# Designing a minibinder for a replication factor A C-terminal domain-containing protein

The target, from Mesangiospermae: MESDQTVLCQLLAVDLSDYCYRVCSRCERVLPGDNNKCVFSSASSLCKFCQSNEPKLLYRILMSVVTDTSVKTVICFDRAATVLFGCSADEFFHFTKLNPKAASMVNQVFDGEMLRMTLTRPRNLNAQHMRVTSVVPLRSGFQPAIVTLRQLCCTQSASLGGGLFYNK

The starting binder: QSISAMIKLLDKLAKKNPEAAEIKKELLALSGFSFGGFGFGSSSSDDDDEDEEEKEEKEEELADRFRKLYKKNKKDFLEAVAELIRAQ

The two are predicted to dock like this:
Amino acid sequence: MESDQTVLCQLLAVDLSDYCYRVCSRCERVLPGDNNKCVFSSASSLCKFCQSNEPKLLYRILMSVVTDTSVKTVICFDRAATVLFGCSADEFFHFTKLNPKAASMVNQVFDGEMLRMTLTRPRNLNAQHMRVTSVVPLRSGFQPAIVTLRQLCCTQSASLGGGLFYNK
Amino acid sequence: QSISAMIKLLDKLAKKNPEAAEIKKELLALSGFSFGGFGFGSSSSDDDDEDEEEKEEKEEELADRFRKLYKKNKKDFLEAVAELIRAQ
């Protein structure tokens, strides 16, 4: 694609209000009923194409960045977002259910990070945002968000001693 | 010649913080200056991997310094971002 461009940018914020969507784990087509129809319906998990009933989550994250030209919003899909988060969308979703404040901490975790991003124009005429095809964090001490969040969310339990204790 | 958004942000911070001026200088060197190897057939440089390693080290150092500057000056930085958005 000749429309790809690679830029240095500063990550200002990620929007986690709608950061993932459901797809068929076999073919990755978007599952039916993708508006806020009840995710508890077993019919919403069935892939019409594969007849598979095994959904998975993929990242779809709006991000605000400062580039060399402007302040803009870009959309970060699963492959690039996984570099930043260090885990799958399913793993992150599960983590946020166990740690309800984790999602609110993500912007603090990414605060001030510089990235090298490759951006491409969407093929859909109605799409508003350039798409992130790759991301490389530049800071030497960068850690994927899941690593830092585990440390922050685990701090209260660190007073239980140095050993892991699975049964309390 | 257009003024980049990132450079405008650093200029605003540079009035209070000389580190912002140094980061601006390094950012300009990385974004607007290709290594002077455009002329193939010039024999003045050894074109091995040292130039790529040096560039990567400078980008890494720039990112480390930028984050420190940003965290110490977050309010001023975000005000500058808001001004840029209004001007866009």

All structures here are computed, so read every effect on binding as a prediction, not a measurement.

## Step 1: F66N

Problem: Is the F66N variant predicted to bind weaker than the starting design, or stronger?

Solution: Much weaker, most likely. Phe66, on binder helix 3, rests against the target's Gln10 and Met114. With asparagine, the binder cannot be placed reliably, suggesting that this spot needs a sizeable nonpolar side chain. The starting design remains the incumbent.

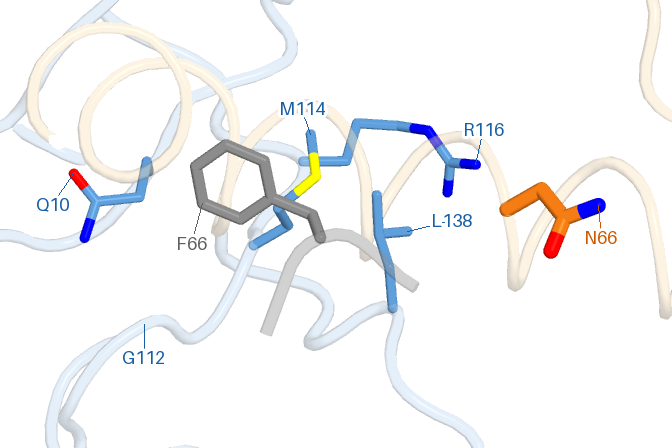
F66N overlaid on the earlier pose near Gln10 and Met114, with the old side chain gray, the new one orange and target residues blue. These views use one predicted model apiece and draw its polar contacts as dashes; a bond that most other predictions lack is treated as absent in the text.

## Step 2: E60R

Problem: For predicted binding, is E60R an improvement or a regression?

Solution: An improvement. On helix 3, Glu60 lies against the target's Ser140. Arginine instead hydrogen-bonds to the backbone of target Pro137 and Leu138 and leans on Leu138. Its reach and its ability to donate hydrogen bonds plausibly suit this loop. E60R is carried forward.

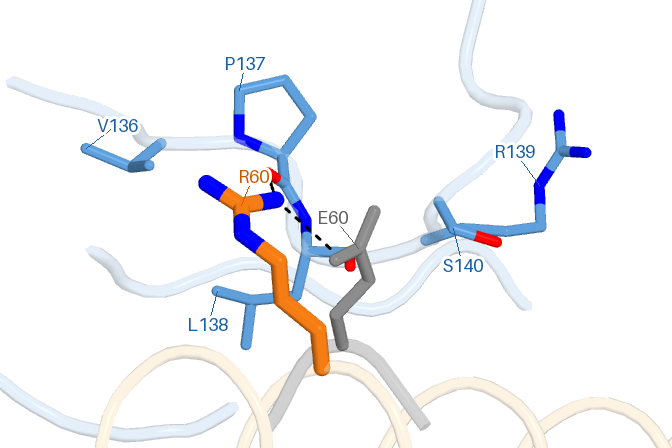
E60R beside target Pro137, Leu138 and Ser140.

## Step 3: E59S+L84E

Problem: Do the predictions make E59S+L84E worth synthesizing for tighter binding?

Solution: No, it is expected to bind far worse. Serine gives up binder Glu59's salt bridge with target Arg116 and only grazes Leu138, although binder Glu56 takes over the bridge. On helix 4, Glu84 sits closer to target Val71 than leucine did, putting a charge against a nonpolar group. Either replacement could be costly, and both are dropped.

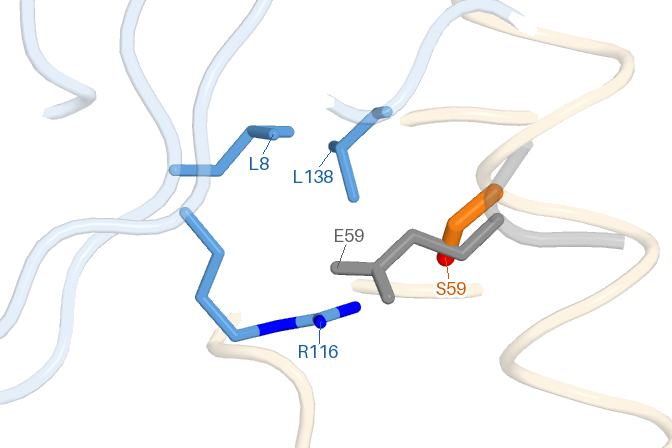
E59S near target Arg116 and Leu138.

## Step 4: Q1N+R60D+R67A+K71H

Problem: Would Q1N+R60D+R67A+K71H hurt the binder's modelled grip?

Solution: Yes, severely, by this prediction. No dependable complex emerges. Binder Gln1 only brushed target Thr69, but the others did more: Arg60 bonded to the target backbone, while Arg67 and Lys71 formed salt bridges with target Glu113 and Asp111. The blame cannot be divided, and the incumbent stays.

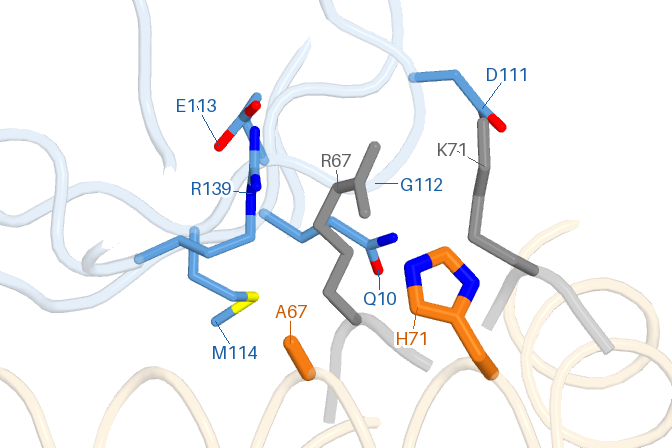
R67A and K71H near target Asp111, Glu113 and Arg139.

## Step 5: E59N

Problem: Suppose E59N were introduced. What would happen to predicted binding?

Solution: It would probably weaken. Asparagine loses Glu59's contact with target Leu138 and scarcely reaches Arg116. Binder Glu56 again picks up the salt bridge, so the contacts do not fully explain the decline. Glu59 stays.

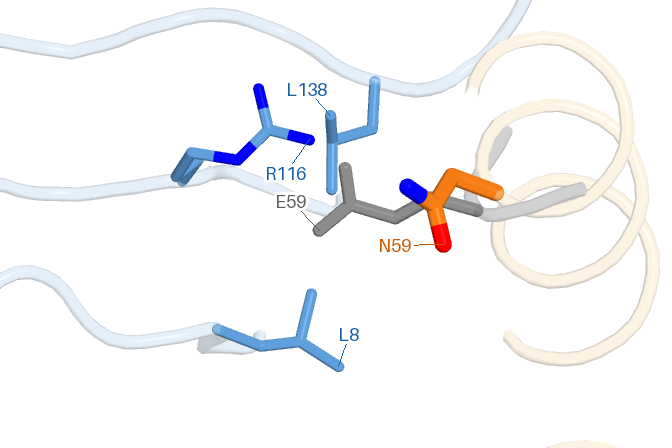
E59N near target Arg116 and Leu138.

## Step 6: R67L

Problem: Might R67L be expected to bind more poorly?

Solution: No, predicted binding is similar. Binder Arg67 pairs with target Glu113 but also sits near the positive Arg139. Leucine keeps contact with target Gly112 and Arg139 while shedding both the attraction and the repulsion, which may roughly cancel. The incumbent is unchanged.

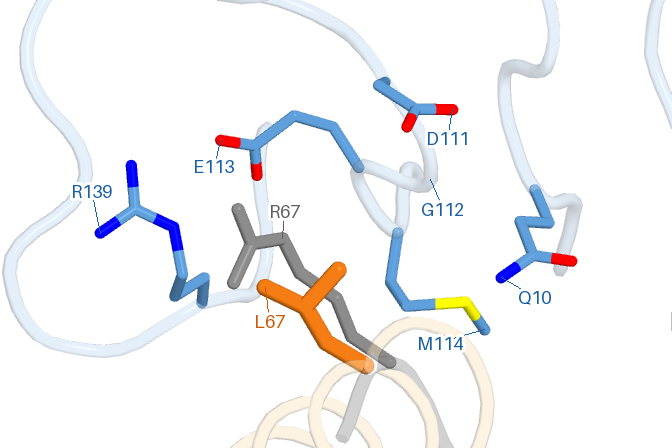
R67L beside target Gly112, Glu113 and Arg139.

## Step 7: R67L+Q88M

Problem: Would R67L+Q88M be predicted to bind weaker than the incumbent, or stronger?

Solution: Far weaker, most likely. Leu67 behaves as before, which points to Q88M. The binder's terminal Gln88 touches target Ser70 and hydrogen-bonds to the backbone of Val71. Methionine has no amide for that bond and hardly meets either residue, so the tail probably loses an anchor. Neither replacement is kept.

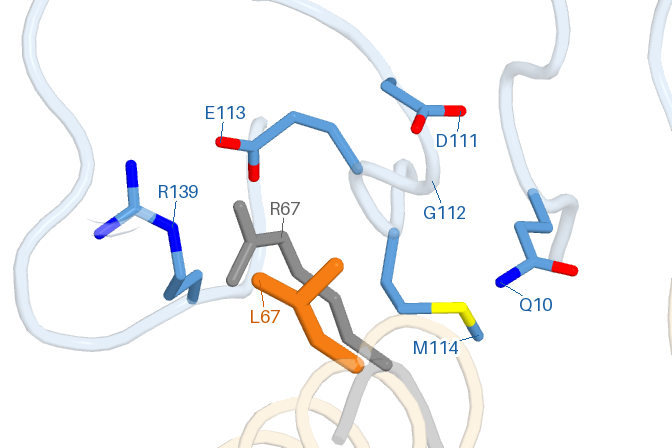
R67L near target Gly112, Glu113 and Arg139.

## Step 8: R67H

Problem: Is R67H a predicted improvement or a regression?

Solution: An improvement. Histidine rests on target Gly112 and Arg139, without arginine's salt bridge or its like-charge encounter. A mostly neutral, flat ring may fit well here, but leucine touched the same residues, so the contacts do not explain the advantage. R67H joins the incumbent.

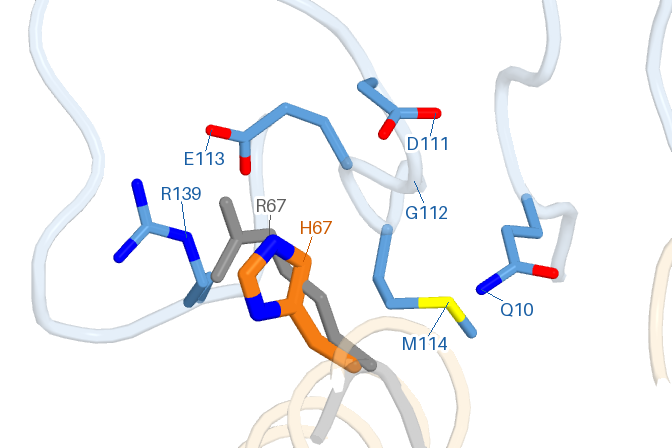
R67H beside target Gly112, Glu113 and Arg139.

## Step 9: F66M+Y70F

Problem: Is F66M+Y70F worth making, if tighter predicted binding is the goal?

Solution: Yes, likely worth it. Binder Met66 keeps phenylalanine's contacts with target Gln10 and Met114 and adds a backbone hydrogen bond with Gln10. Phe70, also on helix 3, stays on target Asp111 and Gly112, but loses tyrosine's hydrogen bond to Asp111 and its contacts with Gln10 and Leu12.

Nearby, binder Lys71 gains a bond to the backbone of target Gln108, and Arg60 shifts toward Ser140. The helix may be settling differently, though neither replacement can be credited alone. Both are carried forward.

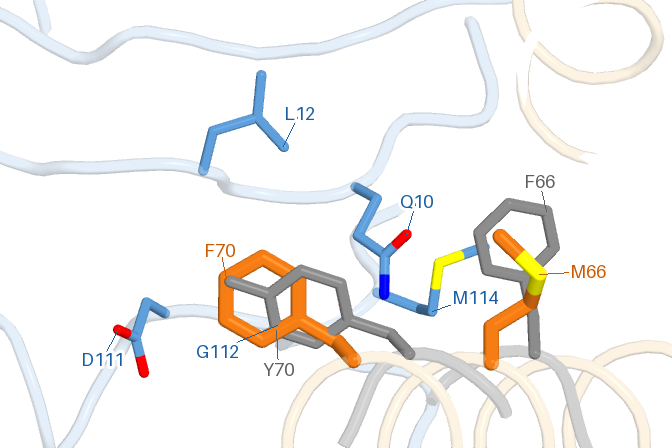
F66M and Y70F near target Gln10, Asp111, Gly112 and Met114.

## Step 10: L62M+K74M+I85V+Q88M

Problem: Would L62M+K74M+I85V+Q88M loosen the modelled grip?

Solution: Yes, binding is expected to weaken. Binder Met62 reaches target Leu8 and Met114, where leucine only skimmed Leu8, and Val85 keeps isoleucine's contact with Val71. But Met74 forfeits lysine's salt bridge with target Asp111, and Met88 again lacks the bond to Val71. These polar losses may outweigh the added packing. The set is discarded.

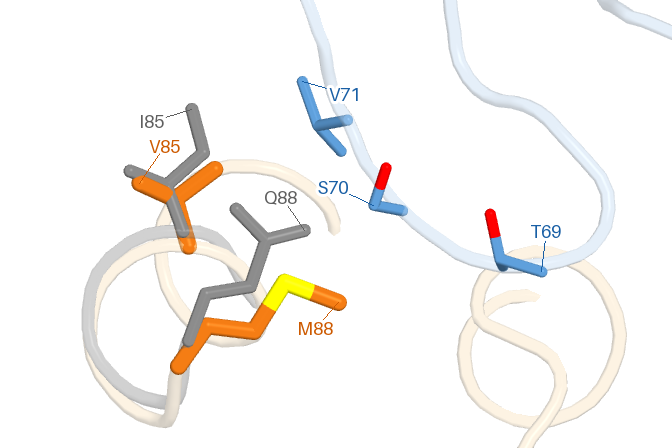
I85V and Q88M beside target Ser70 and Val71.

## Step 11: I85Q

Problem: Suppose the binder carried I85Q. How would its predicted binding respond?

Solution: Probably very little. Glutamine lies against target Val71 just as isoleucine does, suggesting that this position late in helix 4 need not be strictly nonpolar. The incumbent keeps Ile85.

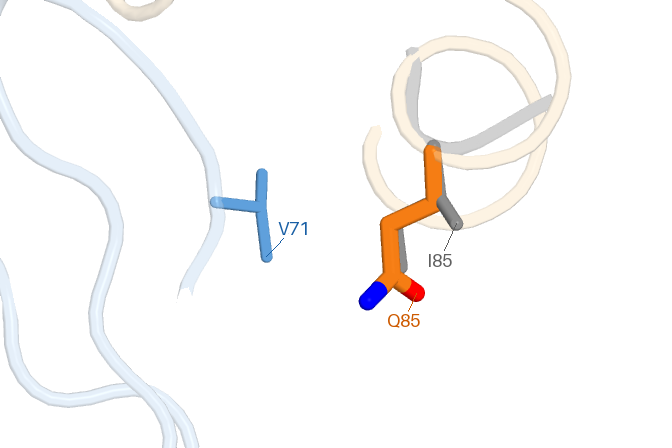
I85Q beside target Val71.

## Step 12: M6F+L9I+S42A+F77Y

Problem: Might M6F+L9I+S42A+F77Y be expected to bind more poorly?

Solution: No, it is predicted to bind better. On helix 1, Met6 touched target Cys9, Val66 and Met114. Phenylalanine's broad ring keeps these and extends to Leu8, Gln10, Thr67 and Asp68. On helix 4, Tyr77 trades phenylalanine's contact with target Leu12 for a hydrogen bond to Gln10, which binder Met66 now leaves.

Ile9 touches target Val66 as leucine did, and binder loop position 42 has no lasting target contact either way. Phe6 and Tyr77 are plausible contributors, but neither is isolated. All four enter the incumbent.

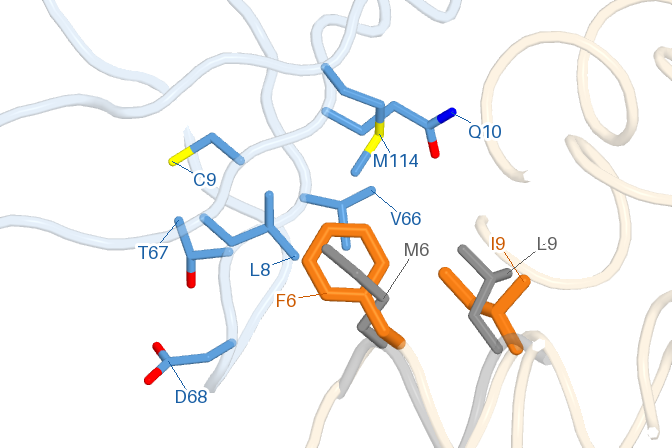
M6F and L9I near target Leu8, Cys9, Gln10, Val66 and Met114.

## Step 13: D64E

Problem: Is D64E predicted to bind weaker than the incumbent, or stronger?

Solution: Probably neither. Like aspartate, the longer glutamate on helix 3 touches target Arg139 and hydrogen-bonds to Ser140, including its backbone. Binder Arg60 slips off Ser140 at no evident cost. Either acid seems to serve, and Asp64 stays.

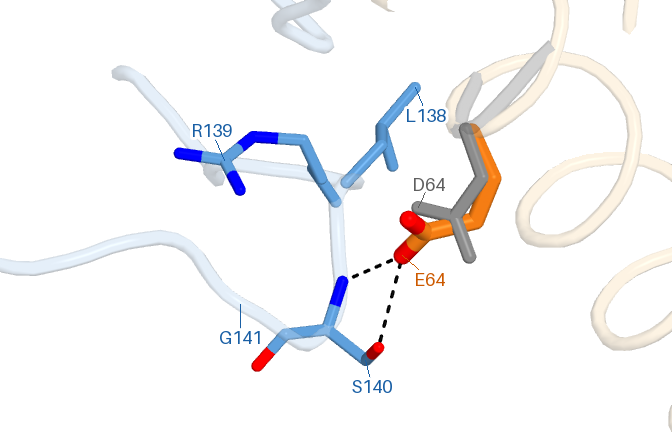
D64E beside target Arg139 and Ser140.

## Step 14: S4N+R60L+F70T+I85L

Problem: In modelled binding, is S4N+R60L+F70T+I85L an improvement or a regression?

Solution: A regression. Binder Asn4 preserves serine's bond to the backbone of target Asp68, Leu85 still meets Val71, and Leu60 touches Leu138 instead of Ser140. Binder Thr70 hydrogen-bonds to target Gln10 but abandons Asp111 and Gly112, while neighboring Lys71 loses its bonds to the target backbone. Removing the ring may loosen this patch, though the other replacements could contribute. None is kept.

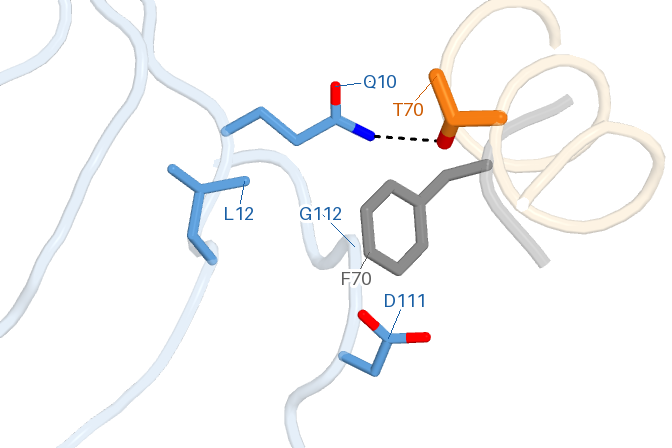
F70T near target Gln10, Asp111 and Gly112.

## Step 15: F6M+A63W

Problem: Going by the predictions, is F6M+A63W worth synthesizing for tighter binding?

Solution: No, it probably binds far worse. The modelled binder finds no reliable position. Met6 removes a widely contacting ring, yet earlier designs docked with methionine there. That casts suspicion on Trp63, which may be too bulky for alanine's spot against target Met114 and Leu138, though it is not tested alone. The incumbent stands.

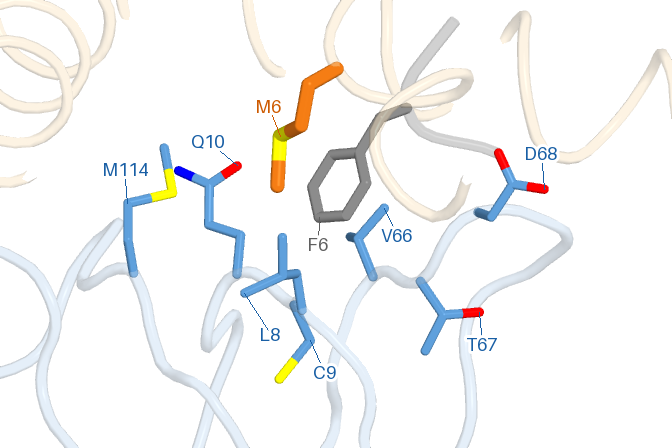
F6M near target Leu8, Cys9, Gln10, Val66 and Met114.

## Step 16: E59K

Problem: Would E59K hurt the binder's predicted grip?

Solution: No, binding is expected to hold steady. Lysine loses glutamate's salt bridge with target Arg116 and makes no persistent target contact. The bridge therefore looks dispensable in this design, and its loss is a doubtful explanation for the earlier declines with serine and asparagine. Glu59 is retained.

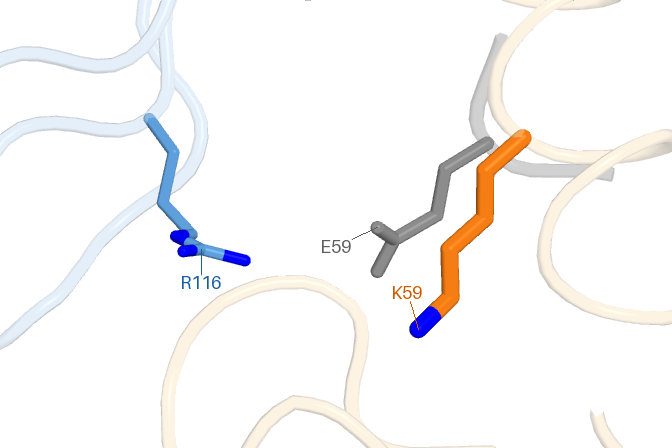
E59K near target Arg116.

## The final design

The best design comes from step 12 and carries M6F+L9I+S42A+E60R+F66M+R67H+Y70F+F77Y. It is predicted to bind far better than the start, with a confidently modelled interface.

Its sequence: QSISAFIKILDKLAKKNPEAAEIKKELLALSGFSFGGFGFGASSSDDDDEDEEEKEEKERELADRMHKLFKKNKKDYLEAVAELIRAQ

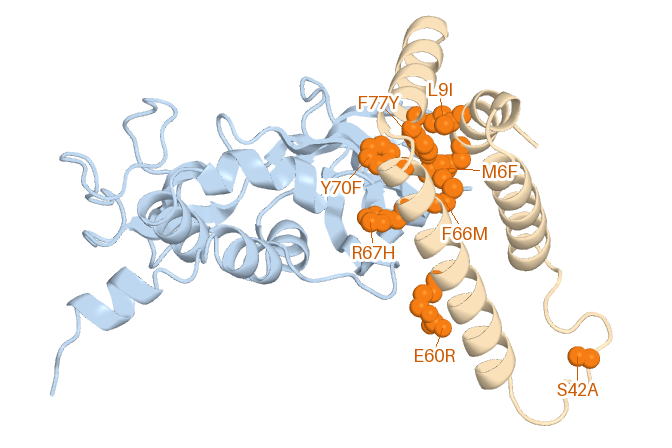
The final complex, with the target pale blue, the binder pale orange and side chains that differ from the start as orange spheres.

## What this target wants

The predictions favor nonpolar side chains against the target strands around Gln10 and Met114: phenylalanine at binder position 6, methionine or phenylalanine at 66, and probably a small residue at 63. Along target Asp111 to Glu113, they favor histidine at 67 and, more tentatively, an aromatic ring at 70.

Polar anchors surround this core. The favored binder has Arg60 and an acid at 64 facing the target's Ser140 loop, Lys71 and Lys74 facing Asp111, Tyr77 bonding to Gln10, and Gln88 holding the backbone of Val71. Support for the lysines and tyrosine, as for Phe6, comes only from combined replacements and modelled contacts.

Binder position 85 tolerates glutamine, and 59 accepts glutamate or lysine. The predictions argue against asparagine at 59 or 66 and methionine at 88 and, less certainly, against tryptophan at 63 or stripping several positive charges from helix 3 at once.